# Reading a nanobody interface on an N-acetyltransferase

Our target is a RimJ/RimL family protein N-acetyltransferase from Rhodobacterales: MPDAPTLTTDRLTLRAQRVEDFEPFAAMMATDRAVHMGGPFTRKQAWLWFAADSGSWSLTNSGGWTVERRADGAILGQVGCNKPDFFPEFELGWMLYDEHEGQGYAAEAASAARDWAFGPRGLRTLVSYVSPENAPSVRLAERLGATRDEAAARPDPEDLVFRHPHPGGSA

Our starting binder is this nanobody: EVQLVESGGGLVQTGDSLRLSCAASGSTFSFYNSAWFRQAPGKQRELVARVGLFNITDYADFAKVRFTISRDTAKQTVYLQMSSLRPEDTAVYYCAVRKRSKEYWGQGTQVTVSS

Predicted starting complex, target first:
């Protein structure tokens, strides 16, 4: 069964999720930081989400990565390339604690996942579905060079669709 | 905007059952927490039951045995099946949905349980 490929950046490793990653994930999912995802979430909901992210690698050759800082091994969050059945397109998603200090970890992790999605995974399109009330994620999508696509289908009609530019140009 | 409409309340006797319904617009119940609250005269509003992502449910202690929350996402409806009703269950019952950072409430339906 395929696992998440390991990706590296200057400061980060994106790696397959392990069961010990669940505790910090569940802790974050139980807080107001998860509100834009429909949270806060119970531990049962967090487990099903975590397991779905990991299991997606077997189903769609895409899914979640744990984001680990190389210098000290700290777990900074999750990033994903997601295609559950009800999504119209593959989605680049992120959930990281540490970017509001100006350190750029979310952008660095999301960029690496996007490069993998367009490169080795060979995707032709990639979007991010973002609540308009989630200002940090809106700013990140813009920083990544994604642009609004008002006509695109989306799983939640209230979400914005940010379309990531394909490096080879889309027709 | 989400609109919620409760129905199914009424006057019943101790030991009876009632099924409350809450209808919603759009795809409200697929991703969001749905809940029933109640408020008796002179008391604070209290949670009865909620159902959220993956159909995970949560119940107040007084409701765990006698009440069941469920939802039908195709009909965009959430239900509260109440059994073995007691006079202390007399209250206005409200349907509520948390959608992202916003909460939406219905106008309530009265349940009165006589001795």
């Amino acid at each position: 069964m395929p696992d998440a490929p390991t990706l590296t950046t200057d400061r980060l490793t994106l790696r397959a999720q392990r069961v010990e990653d669940f505790e910090p994930f569940a802790a974050m999912m139980a807080t107001d930081r998860a509100v834009h995802m429909g949270g806060p979430f119970t531990r049962k909901q967090a487990w099903l989400w975590f397991a779905a992210d990991s299991g997606s690698w077997s189903l769609t050759n895409s899914g979640g990565w744990t984001v680990e800082r190389r210098a000290d091994g700290a777990i900074l969050g999750q990033v994903g390339c997601n295609k559950p059945d009800f999504f119209p397109e593959f989605e680049l998603g992120w959930m990281l604690y540490d970017e509001h200090e100006g350190q750029g970890y979310a952008a660095e992790a999301a960029s690496a996942a996007r490069d993998w999605a367009f490169g080795p995974r060979g995707l032709r399109t990639l979007v991010s579905y973002v609540s308009p009330e989630n200002a940090p994620s809106v700013r990140l999508a813009e920083r990544l060079g994604a642009t609004r696509d008002e006509a695109a289908a989306r799983p939640d009609p209230e979400d914005l669709v940010f379309r990531h530019p394909h490096p080879g140009g889309s027709a | 905007e989400v609109q919620l409409v409760e129905s199914g309340g009424g006057l019943v006797q101790t030991g009876d059952s009632l099924r409350l319904s809450c209808a919603a617009s759009g795809s409200t119940f697929s991703f969001y927490n749905s809940a029933w609250f109640r408020q008796a005269p002179g008391k604070q509003r209290e949670l009865v039951a909620r159902v959220g992502l993956f159909n995970i449910t949560d119940y107040a202690d007084f409701a765990k045995v006698r009440f069941t929350i469920s939802r039908d996402t195709a009909k965009q409806t959430v239900y509260l099946q109440m059994s073995s009703l007691r006079p202390e269950d007399t209250a206005v019952y409200y349907c509520a949905v948390r959608k992202r950072s916003k909460e939406y409430w219905g106008q309530g339906t009265q349940v009165t349980v006589s001795s």

The site we will be looking at includes the target's V35, H36 and M37 in a helix, a loop from G38 to T42, and helical K44, Q45, L48 and W49. Other loops contribute S131, E133 and an acidic stretch from D156 to D159.

Every structure and outcome here is computed rather than measured, with each effect judged by comparing predicted interfaces. Numbering runs sequentially along each chain and follows no antibody scheme. Changes are always in the binder, and each variant is built on the best design so far, which I call the current lead.

## The target's helices and acidic loop

We begin with F29Y+I56V, in CDR1 and CDR2. The starting nanobody has no reliable placement on the target, so I cannot tell you what the old residues touch. The modelled interface improves, and this variant becomes the current lead.

Y29 now rests against the target's D156, and V56 against its K44 and Q45. A more polar ring may suit the acidic loop, and a shorter branch may fit the helix, but we cannot separate the two effects.

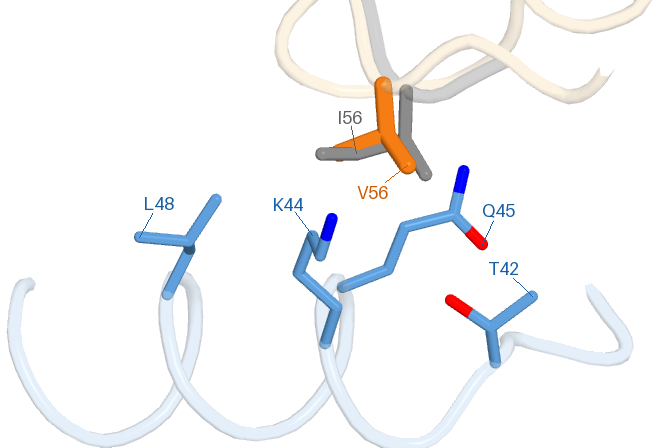
I56V beside target T42, K44, Q45 and L48, with the old side chain gray, the new one orange and target residues blue. The close-ups each come from a single predicted structure, whose polar contacts are dashed; a bond that most other predictions lack is treated as absent in the text.

Now take F54L+R100S. In CDR2, F54 lies against target Q45, L48 and W49. In CDR3, R100 contacts target H36 and S131 and forms salt bridges with D156 and D159. The calculation strongly disfavors the pair, and no dependable pose remains. Removing an aromatic ring and a positive charge together probably weakens two anchors at once.

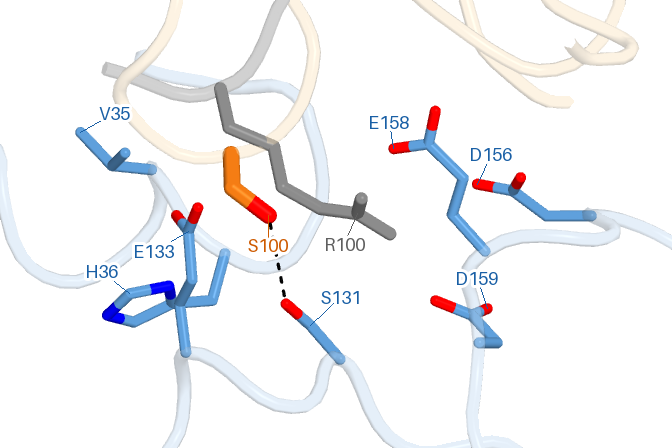
R100S near target H36, S131, D156 and D159.

What about F31R+S101T? F31, in CDR1, has no consistent partner, while S101, in CDR3, only grazes target V35 and E133. This variant is favored by the calculation, and we carry both changes forward.

R31 forms salt bridges with target D156 and D159, a plausible gain from bringing positive charge to an acidic loop. T101 sits against target V35 and hydrogen-bonds to E133, as suits a side chain with both a methyl and a hydroxyl. Nearby, binder Y32 picks up contacts with target G38 and D156, while binder N33 loses a hydrogen bond to the G38 backbone.

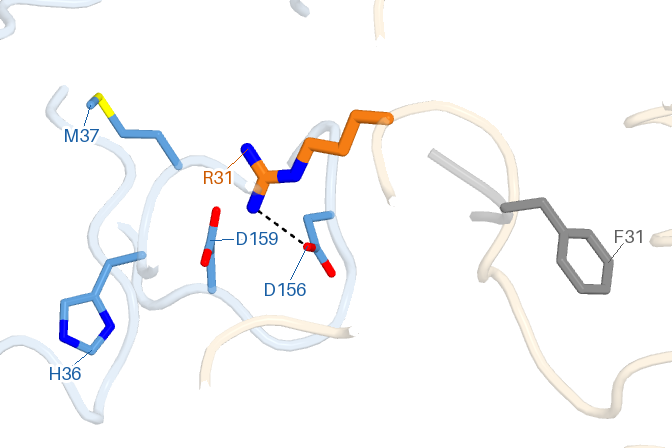
F31R near target H36, M37, D156 and D159, with the old binder laid onto the new pose.

## Around the target's F41 and W49

Next comes G52L+L53H, both in CDR2. G52 brushes target Q45, while L53 nestles against target F41 and W49 and uses its backbone to hydrogen-bond to Q45. The modelled interface deteriorates sharply, and the binder's position becomes uncertain. Leucine may crowd the space glycine occupies, or polar histidine may be a poor partner for this aromatic patch.

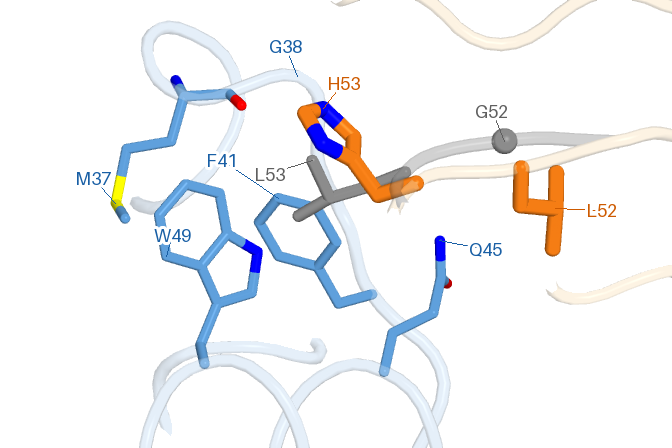
G52L+L53H beside target F41, Q45 and W49.

Consider Y32D+D58E. Binder Y32 touches target G38 and hydrogen-bonds to D156, whereas D58, in CDR2, makes no lasting contact. The modelled interface improves, so the current lead takes both changes.

E58 reaches target T42, perhaps thanks to its extra methylene, and the binder's new D32 has no regular partner. Binder Y29 gains contact with target P157, binder R98 hydrogen-bonds to the target's G39 backbone, and binder R31 loses its bridge to D159. These mixed shifts do not clearly explain the gain.

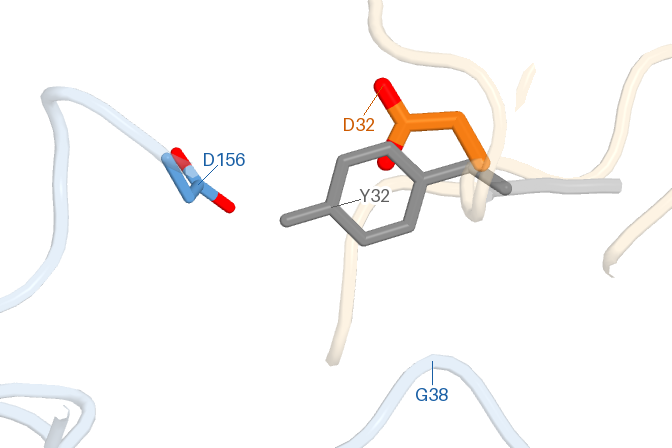
Y32D beside target G38 and D156.

With L53R+F54L, we change the leucine that meets target F41, Q45 and W49 and the phenylalanine that meets L48 and W49. The variant is heavily disfavored by the calculation, which can no longer place the binder with confidence. I suspect that a charge at this hydrophobic patch, a smaller side chain next door, or both are costly.

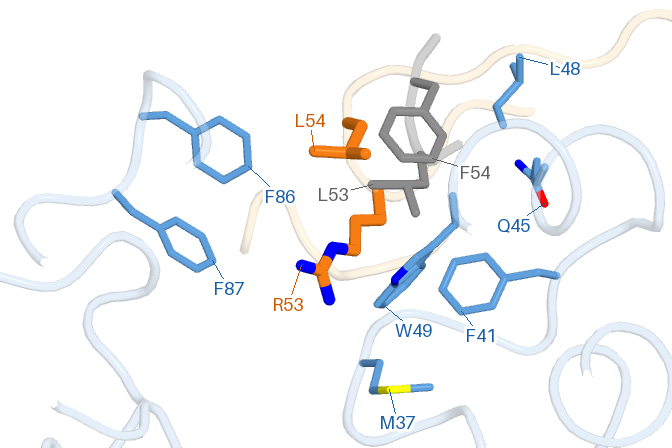
L53R+F54L among target F41, Q45, L48, W49, F86 and F87.

Now F54L+R100Q. F54 covers target L48 and W49. R100 touches target H36 and S131, hydrogen-bonds to the H36 backbone and pairs with D156 and D159. We see a large deterioration of the modelled interface, with no trustworthy pose. Glutamine can make hydrogen bonds but no salt bridges, which may matter, although the missing ring at binder position 54 could also be responsible.

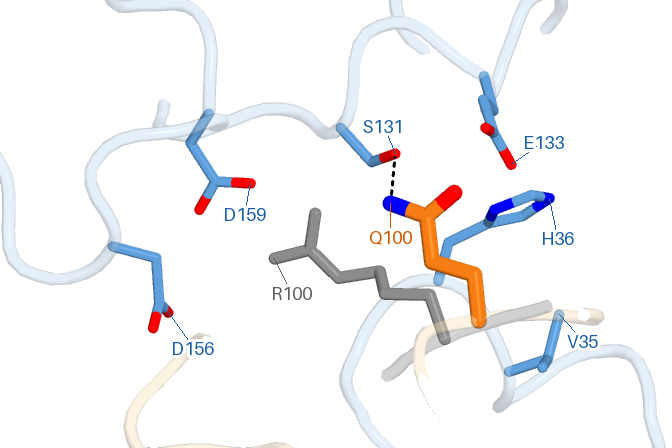
R100Q near target H36, S131, D156 and D159.

In L53M+R98M, the old residues are L53, on target F41 and W49, and CDR3's R98, hydrogen-bonded to the target's G39 backbone. The calculation disfavors this variant, and the current lead stands. M53 keeps both aromatic contacts and the backbone bond to target Q45, while M98 holds nothing consistently. The cost may come from that lost hydrogen bond or from methionine's greater flexibility at position 53.

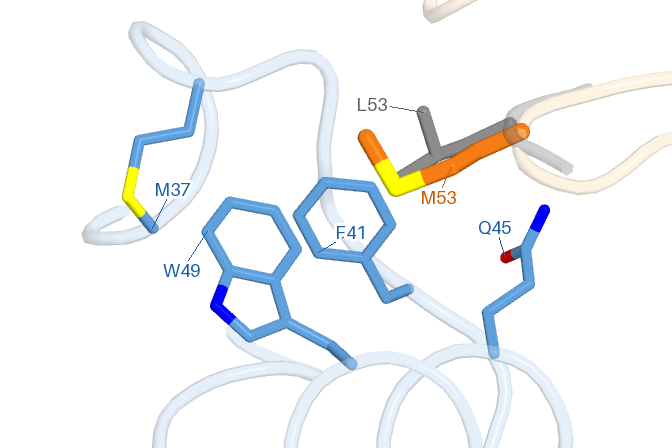
L53M beside target M37, F41, Q45 and W49.

## The target's H36 and the surrounding loops

Let us turn to R98K+T101Y. R98 has its bond to the target's G39 backbone, and T101 contacts target V35 and hydrogen-bonds to E133. The calculation favors the pair, and it becomes the current lead.

K98 only skims G39, but Y101 spreads across target V35, H36, S131 and E133, hydrogen-bonding to H36 and S131. Binder R100 trades its contact with target S131 for one with G38. A broad ring with a polar tip seems well matched to this partly polar surface, though the lysine may contribute too.

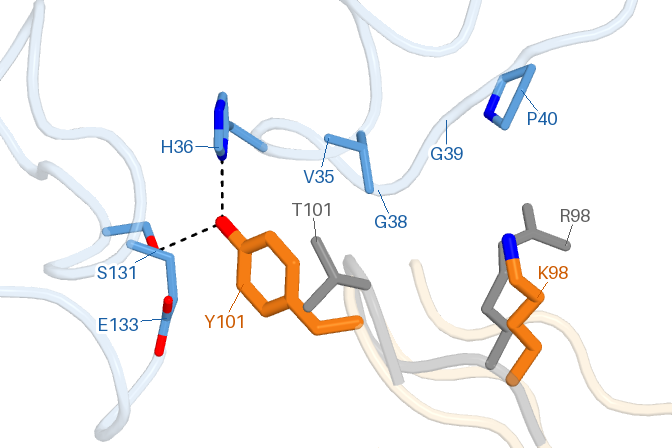
R98K+T101Y near target V35, H36, G39, S131 and E133.

Our next variant is N33R+L53N. N33, in CDR1, lightly touches target G38, and L53 still lies on F41 and W49. Here the modelled interface deteriorates greatly. R33 makes only glancing contacts with target G38, G39 and P40. N53 retains the backbone bond to Q45 but leaves both aromatic rings, which suggests that this bond cannot stand in for hydrophobic packing.

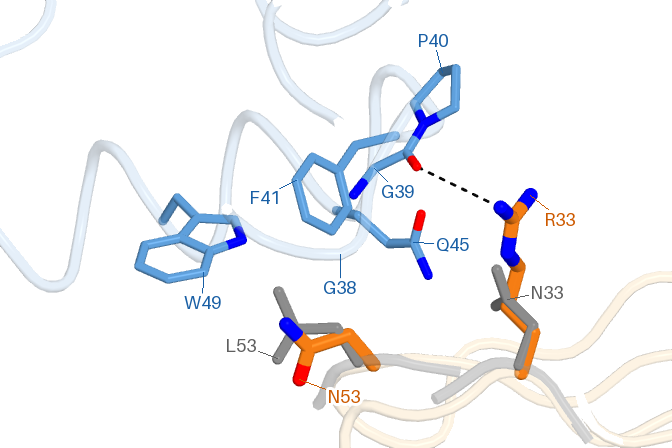
N33R+L53N beside target G38, G39, P40, F41, Q45 and W49.

Y29K+R31K puts two lysines in CDR1. Y29 leans on target D156 and P157. In the current lead's model, R31 lies against D156 and bridges to both D156 and, once again, D159. The pair is disfavored by the calculation.

K29 hydrogen-bonds to the target's P155 backbone, and K31 keeps just the D156 bridge. Extra positive charge is apparently not enough for this acidic loop, where a ring against proline and arginine's wider charged head may both matter.

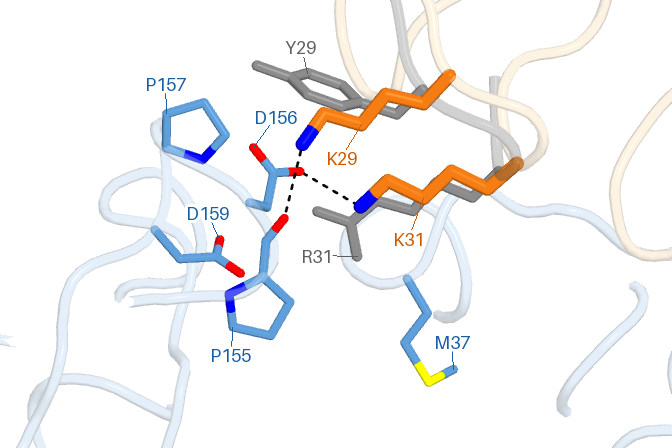
Y29K+R31K near target P155, D156, P157 and D159.

Then we have V56S+R100Q. V56 sits against target K44 and Q45, while R100 engages target H36, G38, D156 and D159. The modelled interface deteriorates severely, leaving no credible placement. Serine offers less nonpolar surface and glutamine has no charge, so either change could explain it.

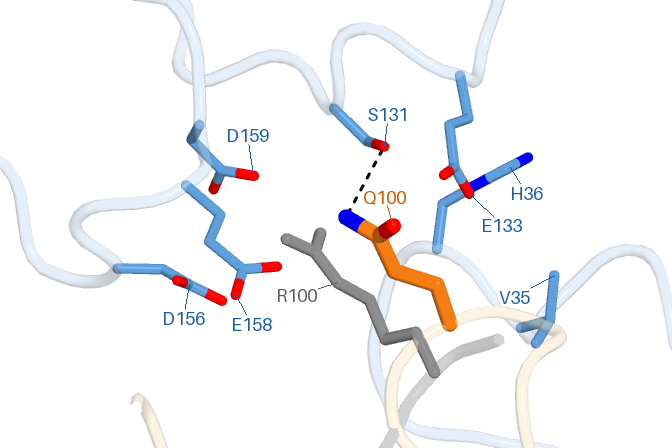
R100Q among target V35, H36, D156, E158 and D159.

Within CDR3, we try K99H+Y101W. K99 just reaches target E158, and Y101 spans target V35, H36, S131 and E133. This variant is strongly disfavored by the calculation.

W101 touches the target's D32 and V35, without tyrosine's hydrogen bonds. H99 hydrogen-bonds to target D156, binder K102 pairs with target E158, and binder R100 gives up target G38 while gaining V35 and S131. These additions do not appear to make up for the loss of tyrosine's fit.

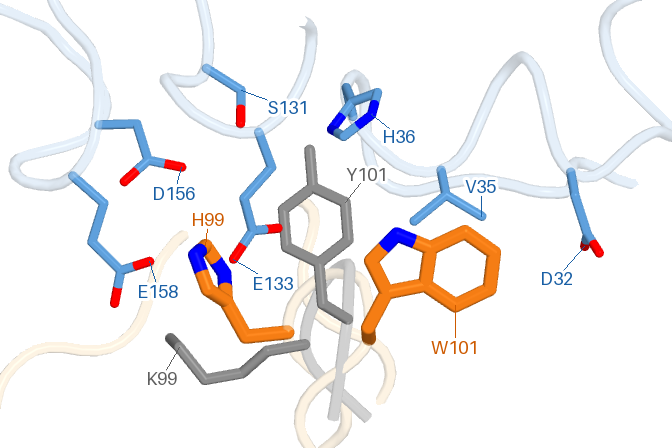
K99H+Y101W near target D32, V35, H36, S131, D156 and E158.

## The CDR2 and CDR3 contact patches

L53F+Y101G involves both patches: L53 on target F41 and W49, and Y101 on the surface around target H36 and S131. The modelled interface deteriorates markedly, and the pose is no longer well defined. Glycine removes the whole tyrosine side chain, which might be enough on its own, so we cannot tell whether phenylalanine fits at binder position 53.

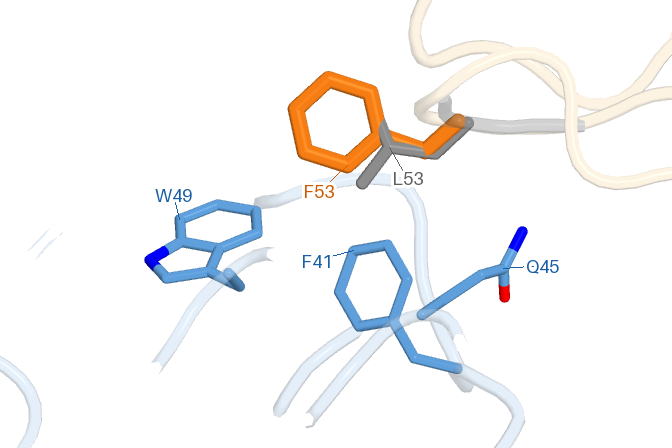
L53F beside target F41, Q45 and W49.

Now G52A+R100A. G52 makes faint contact with target Q45, and R100 connects target H36 and G38 with the acidic loop. The calculation disfavors this by a wide margin and finds no convincing pose. Alanine cannot replace arginine's reach or charge, a likely cause, though the added methyl at binder position 52 may also interfere.

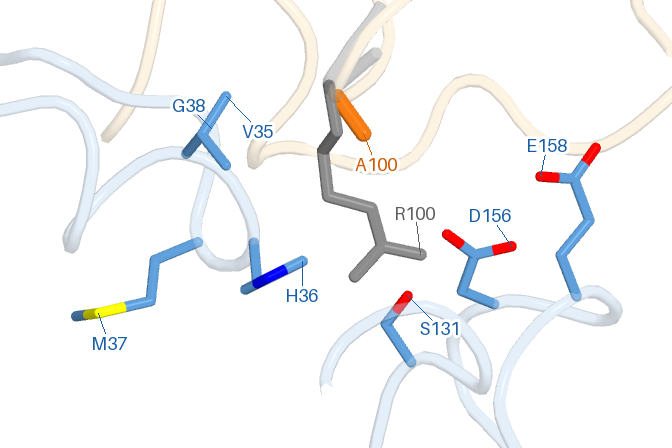
R100A near target H36, G38, S131 and D156.

Consider K98R+Y101F. K98 brushes target G39, and Y101 hydrogen-bonds to target H36 and S131 while also touching V35 and E133. The modelled interface deteriorates substantially.

R98 recovers its bond to the G39 backbone, but F101 contacts only target V35 and H36, without hydrogen bonds, and binder R100 loses target G38. Since earlier leads carry R98, the missing tyrosine hydroxyl is the likelier explanation.

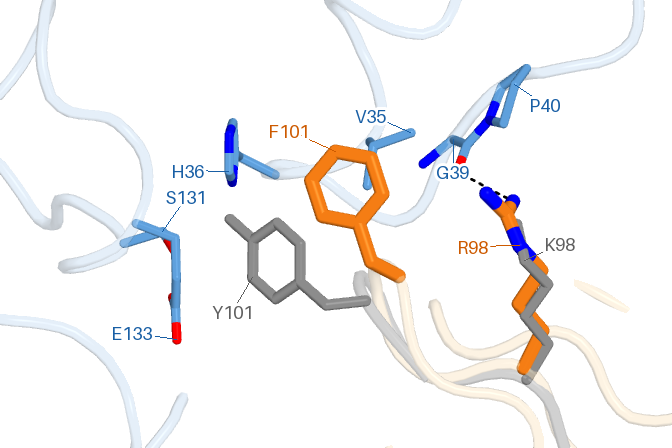
K98R+Y101F near target V35, H36, G39, S131 and E133.

## The interface as a whole

The best design is therefore the lead established by R98K+T101Y, which carries Y29, R31, D32, V56, E58, K98 and Y101 in place of the starting residues. The calculation favors it strongly over the start, although its predicted interface is only moderately confident.

Here is its sequence: EVQLVESGGGLVQTGDSLRLSCAASGSTYSRDNSAWFRQAPGKQRELVARVGLFNVTEYADFAKVRFTISRDTAKQTVYLQMSSLRPEDTAVYYCAVKKRYKEYWGQGTQVTVSS

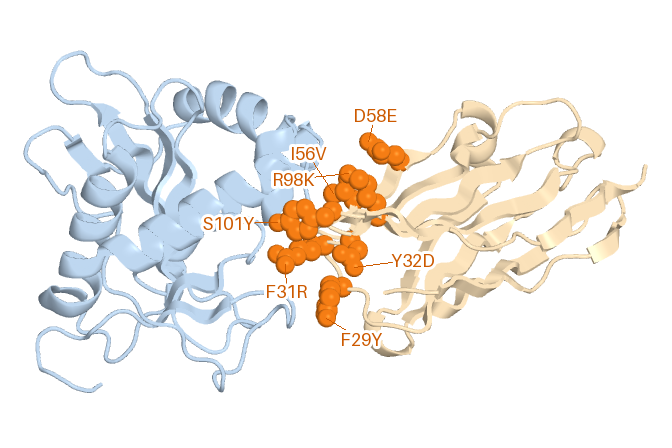
The whole final complex, with the target pale blue, the binder pale orange and side chains that differ from the start as orange spheres.

So what does this target want? Every variant changes two residues, so preferences at single positions remain inferences. At the target's acidic loop, the predictions favor arginines at binder positions 31 and 100, paired with D156 and D159, and a tyrosine at 29 against D156 and P157. Along the target's stretch from F41 to W49, they favor hydrophobic binder side chains: L53 on F41 and W49, F54 on L48 and W49, and a compact V56 beside K44 and Q45. At binder position 101 they favor tyrosine, whose ring can cover target V35 and H36 while its hydroxyl can bond to H36 and S131.

The predictions argue against combinations that put a polar residue at binder position 53, enlarge G52, shrink F54, swap Y29 and R31 for lysines, or replace R100 or Y101, even when the replacement for that tyrosine is another aromatic ring.